The target is the sulfur carrier subunit of molybdopterin synthase from Araneoidea, possibly a single domain of it: MQEDKVCVKLLFFAKAREVMGKHEMDVLFSPGPYDSKTLRHKVLNSCKDLMPIAESFILALNEEYTDNMTEFSLKDKDEIAVIPPLSGG

The starting design is an 86-residue minibinder: MSPYEAMLDLLERIMRSREFREVVEEYYRRFGEEVYRRARRLVRELAREFAREGDPEEVVRRNRPRFIIRLAFAFHRARREAEAAQ

Modelled complex:
């Protein structure tokens, strides 16, 4: 339902920034629930230009690595960062 | 050196690492002093927070991706502010 949508900000770093041609964009997503995998699908569906690097980025929600999260919901003004793979993790 | 100073040194090395530079390279070149200043404040806050967690090298090793992510968000905000000021 439309009143269930939240406005979140996607942040694009490195290769993601290059392919998207911008540093950030606002998107309307359902609040969830999500895990790392379902959020990745949602981002890719909203940002088709990311498809060539679909397996080459990680997602962080409000400064937290989503792969460490089991289940989460999104809120207005949440920030989701698209970042190159990190070592040591 | 104190646990705080050790942690600070390790986090500063992350900020200058090739891995982090890959994430934010353009920002360092264009906004280095301003973005570095803002990131340094966060690094000091992180060092204070994590200096109590145990051996600094082990703490940084276990949390490296988290630190990189937090610094990247800080750089993004600093870049946005610098562009708005132009």

The site includes a largely nonpolar strand surface formed by the target's Leu11, Phe13, Ile58, Ala60, Ala81 and Ile83. Around it lie Arg17, His23, Tyr65, the tail residue Leu86 and the acidic Glu24, Glu63 and Glu79. The binder meets it mainly with helices 2 and 5.

All structures and binding effects here are computed, not measured. Each mutant is compared with the reference, the best design up to that point.

## Mutant 1: Ile69→Met

In helix 5, the binder's Ile69 rests against the target's Ile58, Ala60, Glu63, Tyr65, Ile83 and Leu86. Methionine is disfavored by the calculation and is dropped. It loses the target's Ile58 and Leu86, suggesting that a flexible, unbranched chain fits here less snugly.

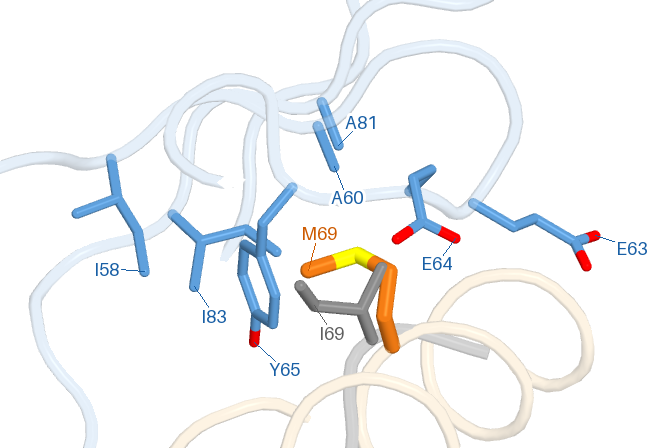
Ile69→Met, with the old side chain gray, the new one orange and target residues, including Ile58, Tyr65 and Ile83, blue. Throughout, dashed lines are the polar contacts of just the one model drawn; the text goes by what most predictions agree on, which may be fewer bonds.

## Mutant 2: Glu5→Asp, Pro65→Arg, Ile69→Thr

The binder's Glu5, in helix 1, has no lasting target contact, while its Pro65, in helix 5, shares the target's Leu86 with Ile69. The mutant comes out behind in the prediction and is discarded. Arg65 reaches the target's Ile58 and Tyr65, but Thr69 keeps only Glu63 and Ile83. Reduced nonpolar contact is a plausible cause, though the mutations are not tested separately.

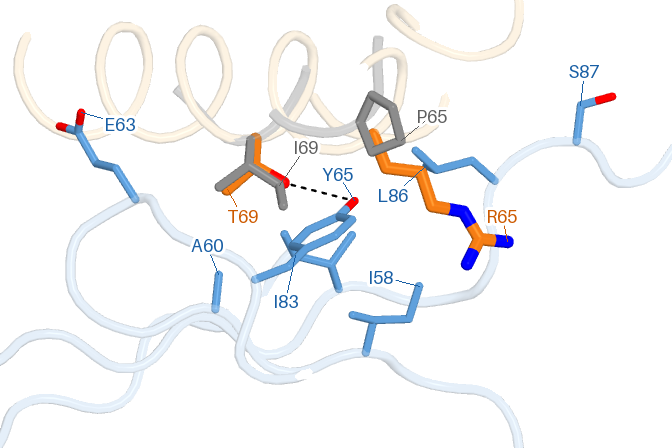
Ile69→Thr and Pro65→Arg near the target's Ile58, Tyr65 and Ile83.

## Mutant 3: Glu22→Arg

The binder's Glu22, in helix 2, only grazes the target's Ala14. Computed binding goes up, and this mutant becomes the reference. Arginine makes the same faint contact, so contacts do not explain the gain; a positive charge may suit the acidic target.

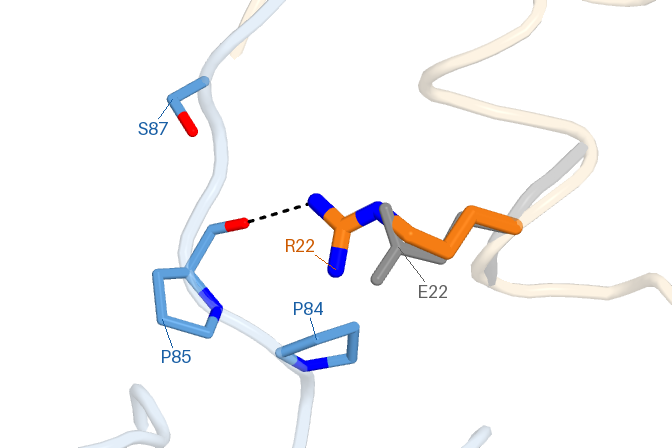
Glu22→Arg with the target's Pro84, Pro85 and Ser87.

## Mutant 4: Val23→Met, Tyr27→Asp, Ile69→Val

In helix 2, the binder's Val23 touches the target's Phe13 and Pro84, and its Tyr27 touches Phe13 and His23; Ile69 sits as before. This is a poorer predicted binder and is not kept. Met23 retains the target's Phe13 and adds a backbone hydrogen bond to Arg17, but Asp27 loses Phe13, and Val69 loses Ile58 and Leu86. Either shortened side chain could be responsible.

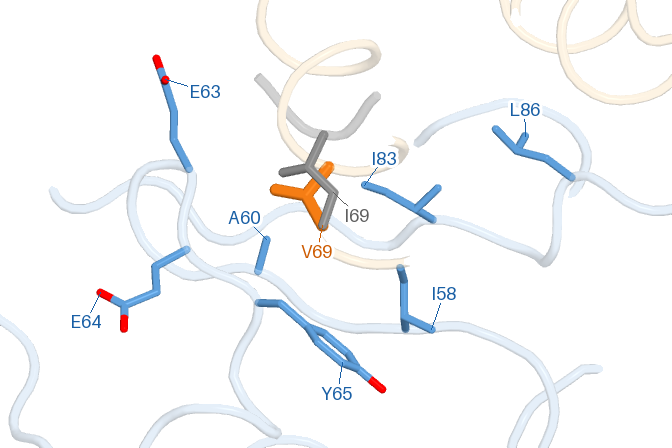
Ile69→Val with the target's Ile58, Ala60, Tyr65 and Ile83.

## Mutant 5: Glu19→Ser

The binder's loop residue Glu19 lies against the target's Leu86 and hydrogen-bonds to the Ser87 backbone. Serine is favored by the calculation and is carried forward. It keeps both interactions, while the binder's Ser17 gains the target's Gly89, and its Arg30 and Phe31 gain His23. Other contacts lapse, including Ile69 with the target's Leu86, so the benefit may reflect a small shift in the overall fit.

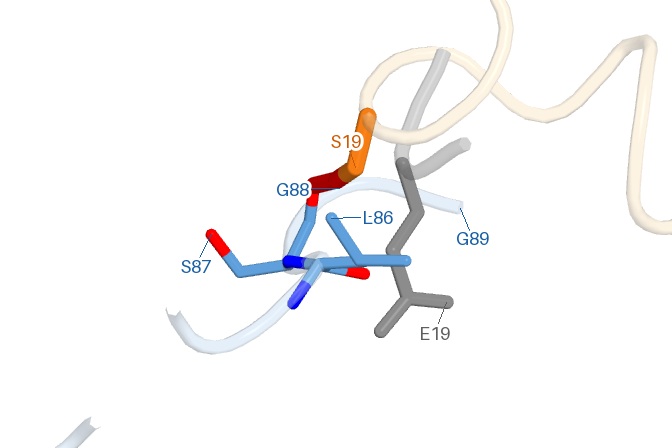
Glu19→Ser near the target's Leu86 and Ser87, with the old binder laid onto the new pose.

## Mutant 6: Ser19→Gln

The binder's Ser19 holds those same contacts with the target's tail. With glutamine, computed binding goes down, so serine stays. Gln19 touches the target's Pro85 and Leu86 but lacks the hydrogen bond to Ser87, which may contribute.

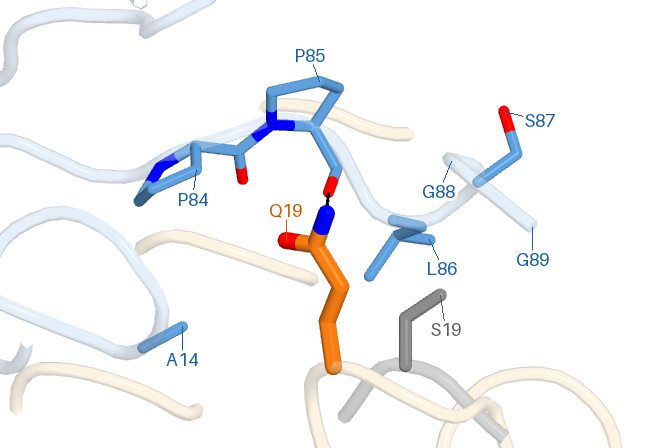
Ser19→Gln beside the target's Pro85, Leu86 and Ser87.

## Mutant 7: His76→Tyr

The binder's His76, in helix 5, now touches the target's Leu11 and hydrogen-bonds to Glu79. Tyrosine comes out ahead in the prediction and joins the reference. It preserves both interactions and also lies against the target's Glu79. The larger ring probably covers more strand surface while still offering a hydrogen-bond donor.

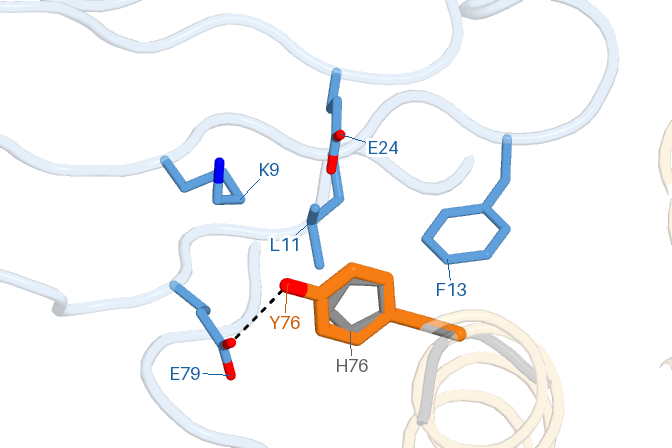
His76→Tyr with the target's Leu11, Phe13 and Glu79.

## Mutant 8: Pro65→Asn

In this reference, the binder's Pro65 leans on the target's Tyr65. The calculation disfavors asparagine, and proline remains. Asn65 adds contact with the target's Ile58 and a hydrogen bond to Tyr65, yet the binder's Arg22 loses Ala14 and a salt bridge it had formed with Glu18. Proline's rigidity may help position the helices.

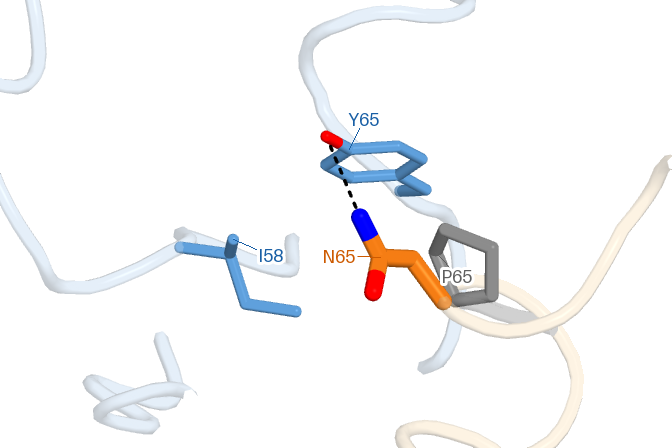
Pro65→Asn beside the target's Ile58 and Tyr65.

## Mutant 9: Arg13→Glu

The binder's Arg13, in helix 1, makes no persistent target contact. The mutant is a much poorer predicted binder and is set aside. The new glutamate makes none either, but the binder's Tyr27 loses the target's Phe13, and its Arg30 loses His23. The effect is presumably indirect, through overall charge or the binder's fold.

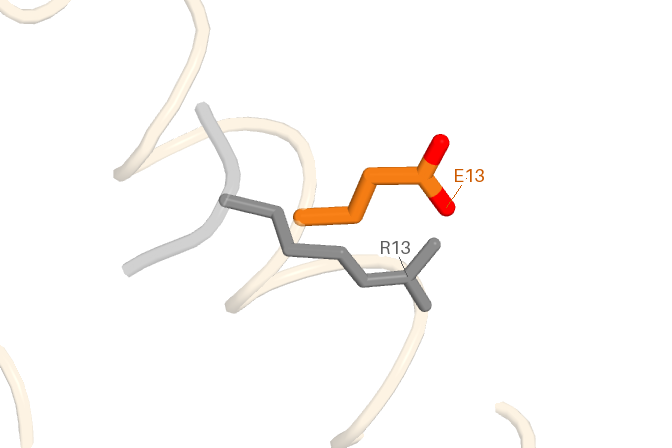
Arg13→Glu, with no target residue close enough to draw.

## Mutant 10: Ile68→Val

The binder's Ile68, in helix 5, meets the target's Leu86. Computed binding falls sharply with valine, so isoleucine stays. Val68 still touches the target's Leu86, but the binder's Arg64 loses a hydrogen bond to the Gly89 backbone. The shorter side chain may support the tail less well, although contacts hardly explain so large a drop.

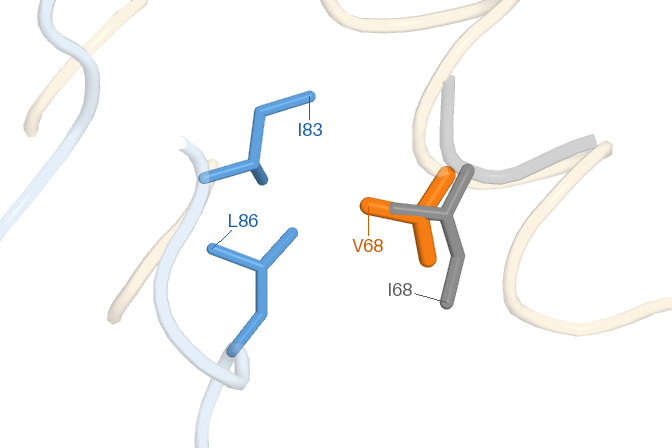
Ile68→Val with the target's Ile83 and Leu86.

## Mutant 11: Arg22→Met, Ala72→Arg, Phe73→Asp

The binder's Arg22 touches the target's Ala14 and pairs with Glu18. In helix 5, its Ala72 faces the target's Phe13, and its Phe73 covers Leu11, Glu63, Glu79 and Ala81. The combination is strongly disfavored by the calculation and is abandoned. No reliable bound arrangement emerges. Putting charges on a nonpolar surface is a likely problem, but no single mutation can be blamed.

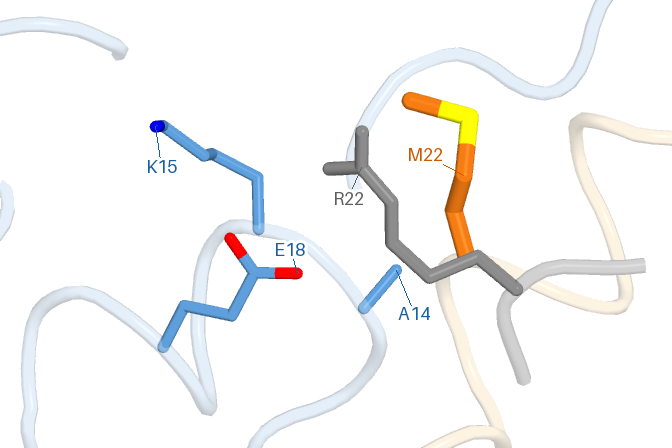
Arg22→Met near the target's Ala14, Lys15 and Glu18, with the mutant laid onto the earlier design's pose.

## Mutant 12: Arg22→Leu, Arg77→Lys, Arg80→Glu

The binder's Arg22, Arg77 and Arg80 (the latter two in helix 5) form salt bridges with the target's Glu18, Glu63 and Glu79, respectively. This mutant comes out far behind in the prediction, leaving the reference unchanged. Leu22 has no stable contact, Lys77 merely brushes the target's Glu63, and Glu80 sits near the like-charged Glu24. Together they probably spoil the charge pairing around the site.

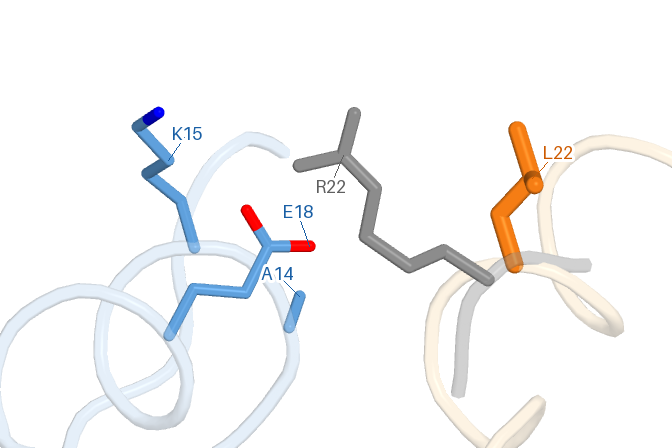
Arg22→Leu near the target's Ala14, Lys15 and Glu18.

## Mutant 13: Ile69→Tyr

The binder's Ile69 still nestles among the target's Ile58, Ala60, Glu63, Tyr65 and Ile83. Tyrosine makes a far poorer predicted binder and is not adopted. The complex can no longer be modelled reliably, perhaps because the ring is too bulky for a space that suits isoleucine.

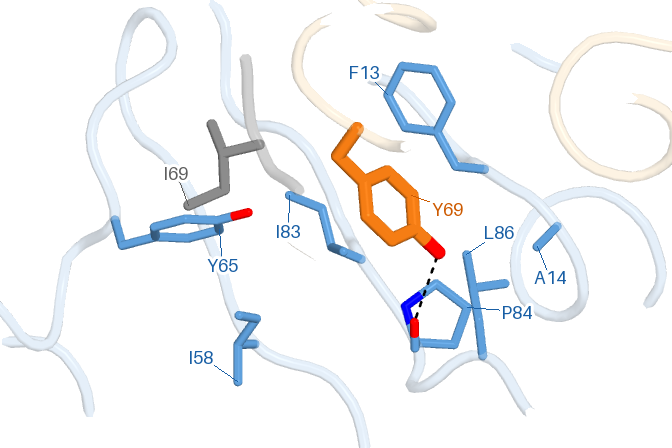
Ile69→Tyr with the target's Ile58, Tyr65 and Ile83.

## Mutant 14: Arg70→Leu

The binder's Arg70, in helix 5, forms a salt bridge with the target's Glu63. Computed binding goes down steeply with leucine, and arginine is retained. Leu70 touches that glutamate but cannot balance its charge, which likely explains much of the loss.

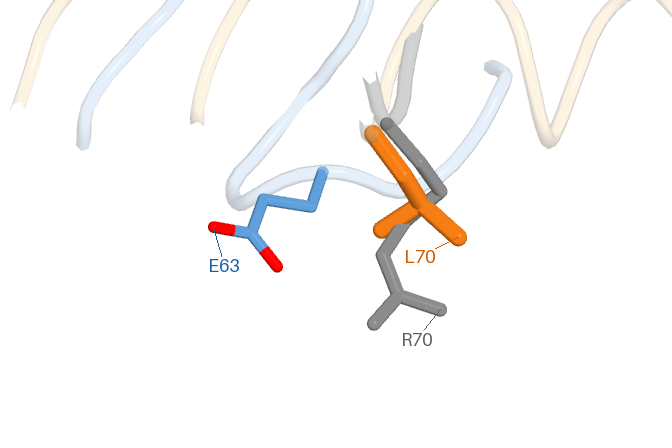
Arg70→Leu beside the target's Glu63.

## Mutant 15: Ser19→Glu, Glu25→Ile, Arg30→Glu

The binder's Ser19 contacts the target's Leu86 and Ser87. In helix 2, its Glu25 has no regular target partner, and its Arg30 touches the target's His23 while lying near the like-charged Arg17. The mutant is a better predicted binder, and all three mutations enter the reference.

Glu30 hydrogen-bonds to the target's His23, Ile25 stays clear of the target, and Glu19 only skims the tail. Relief of repulsion at position 30 is a reasonable explanation, though it is not isolated. Glutamate's return at 19 cautions against crediting it, since serine fared better in the earlier single comparison.

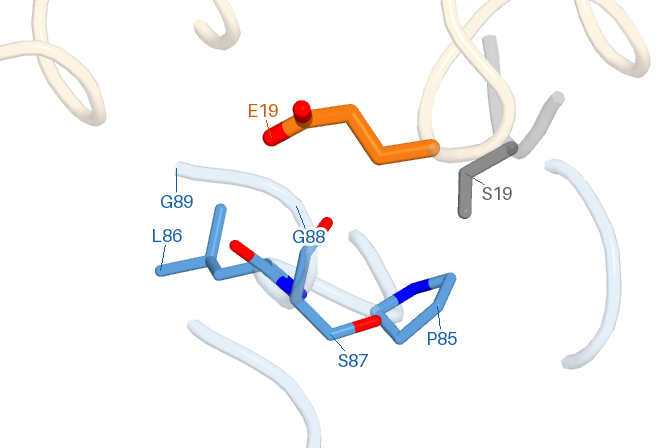
Ser19→Glu near the target's Pro85, Leu86 and Ser87.

## Mutant 16: Asn63→Gln

The binder's loop residue Asn63 lightly touches the target's Tyr65 and Asn68. Glutamine is heavily disfavored by the calculation and is not kept. It makes no sustained target contact, while the binder's Arg22 loses the target's Ala14, and its Val23 loses Phe13. Asparagine may help shape the loop before helix 5, but the cause is uncertain.

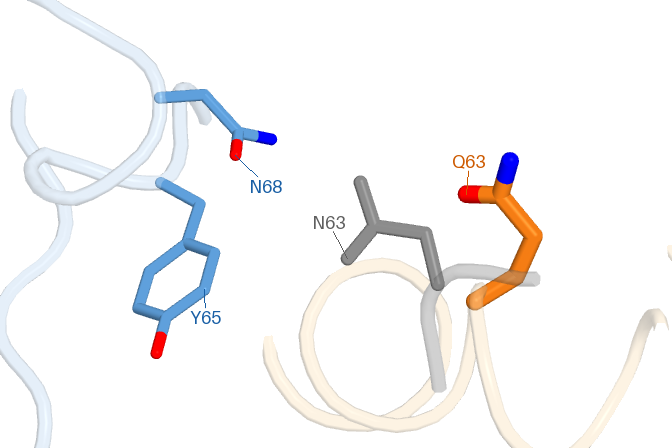
Asn63→Gln near the target's Tyr65 and Asn68.

## What the predictions favor

Mutant 15 is the best design overall, far ahead of the start in predicted binding and with a confidently modelled interface. It carries Glu22→Arg, Glu25→Ile, Arg30→Glu and His76→Tyr: MSPYEAMLDLLERIMRSREFRRVVIEYYREFGEEVYRRARRLVRELAREFAREGDPEEVVRRNRPRFIIRLAFAFYRARREAEAAQ

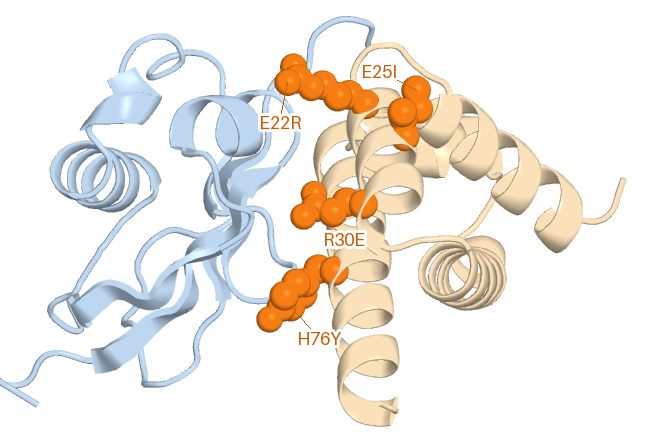
The final complex, with the target pale blue, the binder pale orange and side chains that differ from the start as orange spheres.

The predictions favor a closely fitted nonpolar center on binder helix 5. Isoleucine suits position 69, against the target's Ile58, Ala60 and Ile83, and position 68, against Leu86. A small Ala72 and an aromatic Phe73 accompany them, though neither is tested alone. Position 76 favors tyrosine, which both covers the target's Leu11 and hydrogen-bonds to Glu79.

Around that center, the favored design pairs charges. The binder's Arg70 and Arg77 meet the target's Glu63, with Arg77 also reaching Glu79, and the binder's Arg79 meets Glu24. On helix 2, the binder's Arg22 and Glu26 pair with the target's Glu18 and Arg17, its Val23 and Tyr27 cover Phe13, and its Glu30 and Phe31 engage His23.

The calculations argue against reshaping the binder's Ile68 or Ile69, removing the charge at 70 and, less directly, placing charges at 72 and 73. They also favor keeping its Arg13, Asn63 and Pro65, whose replacement lowers predicted binding even though they touch the target little or not at all.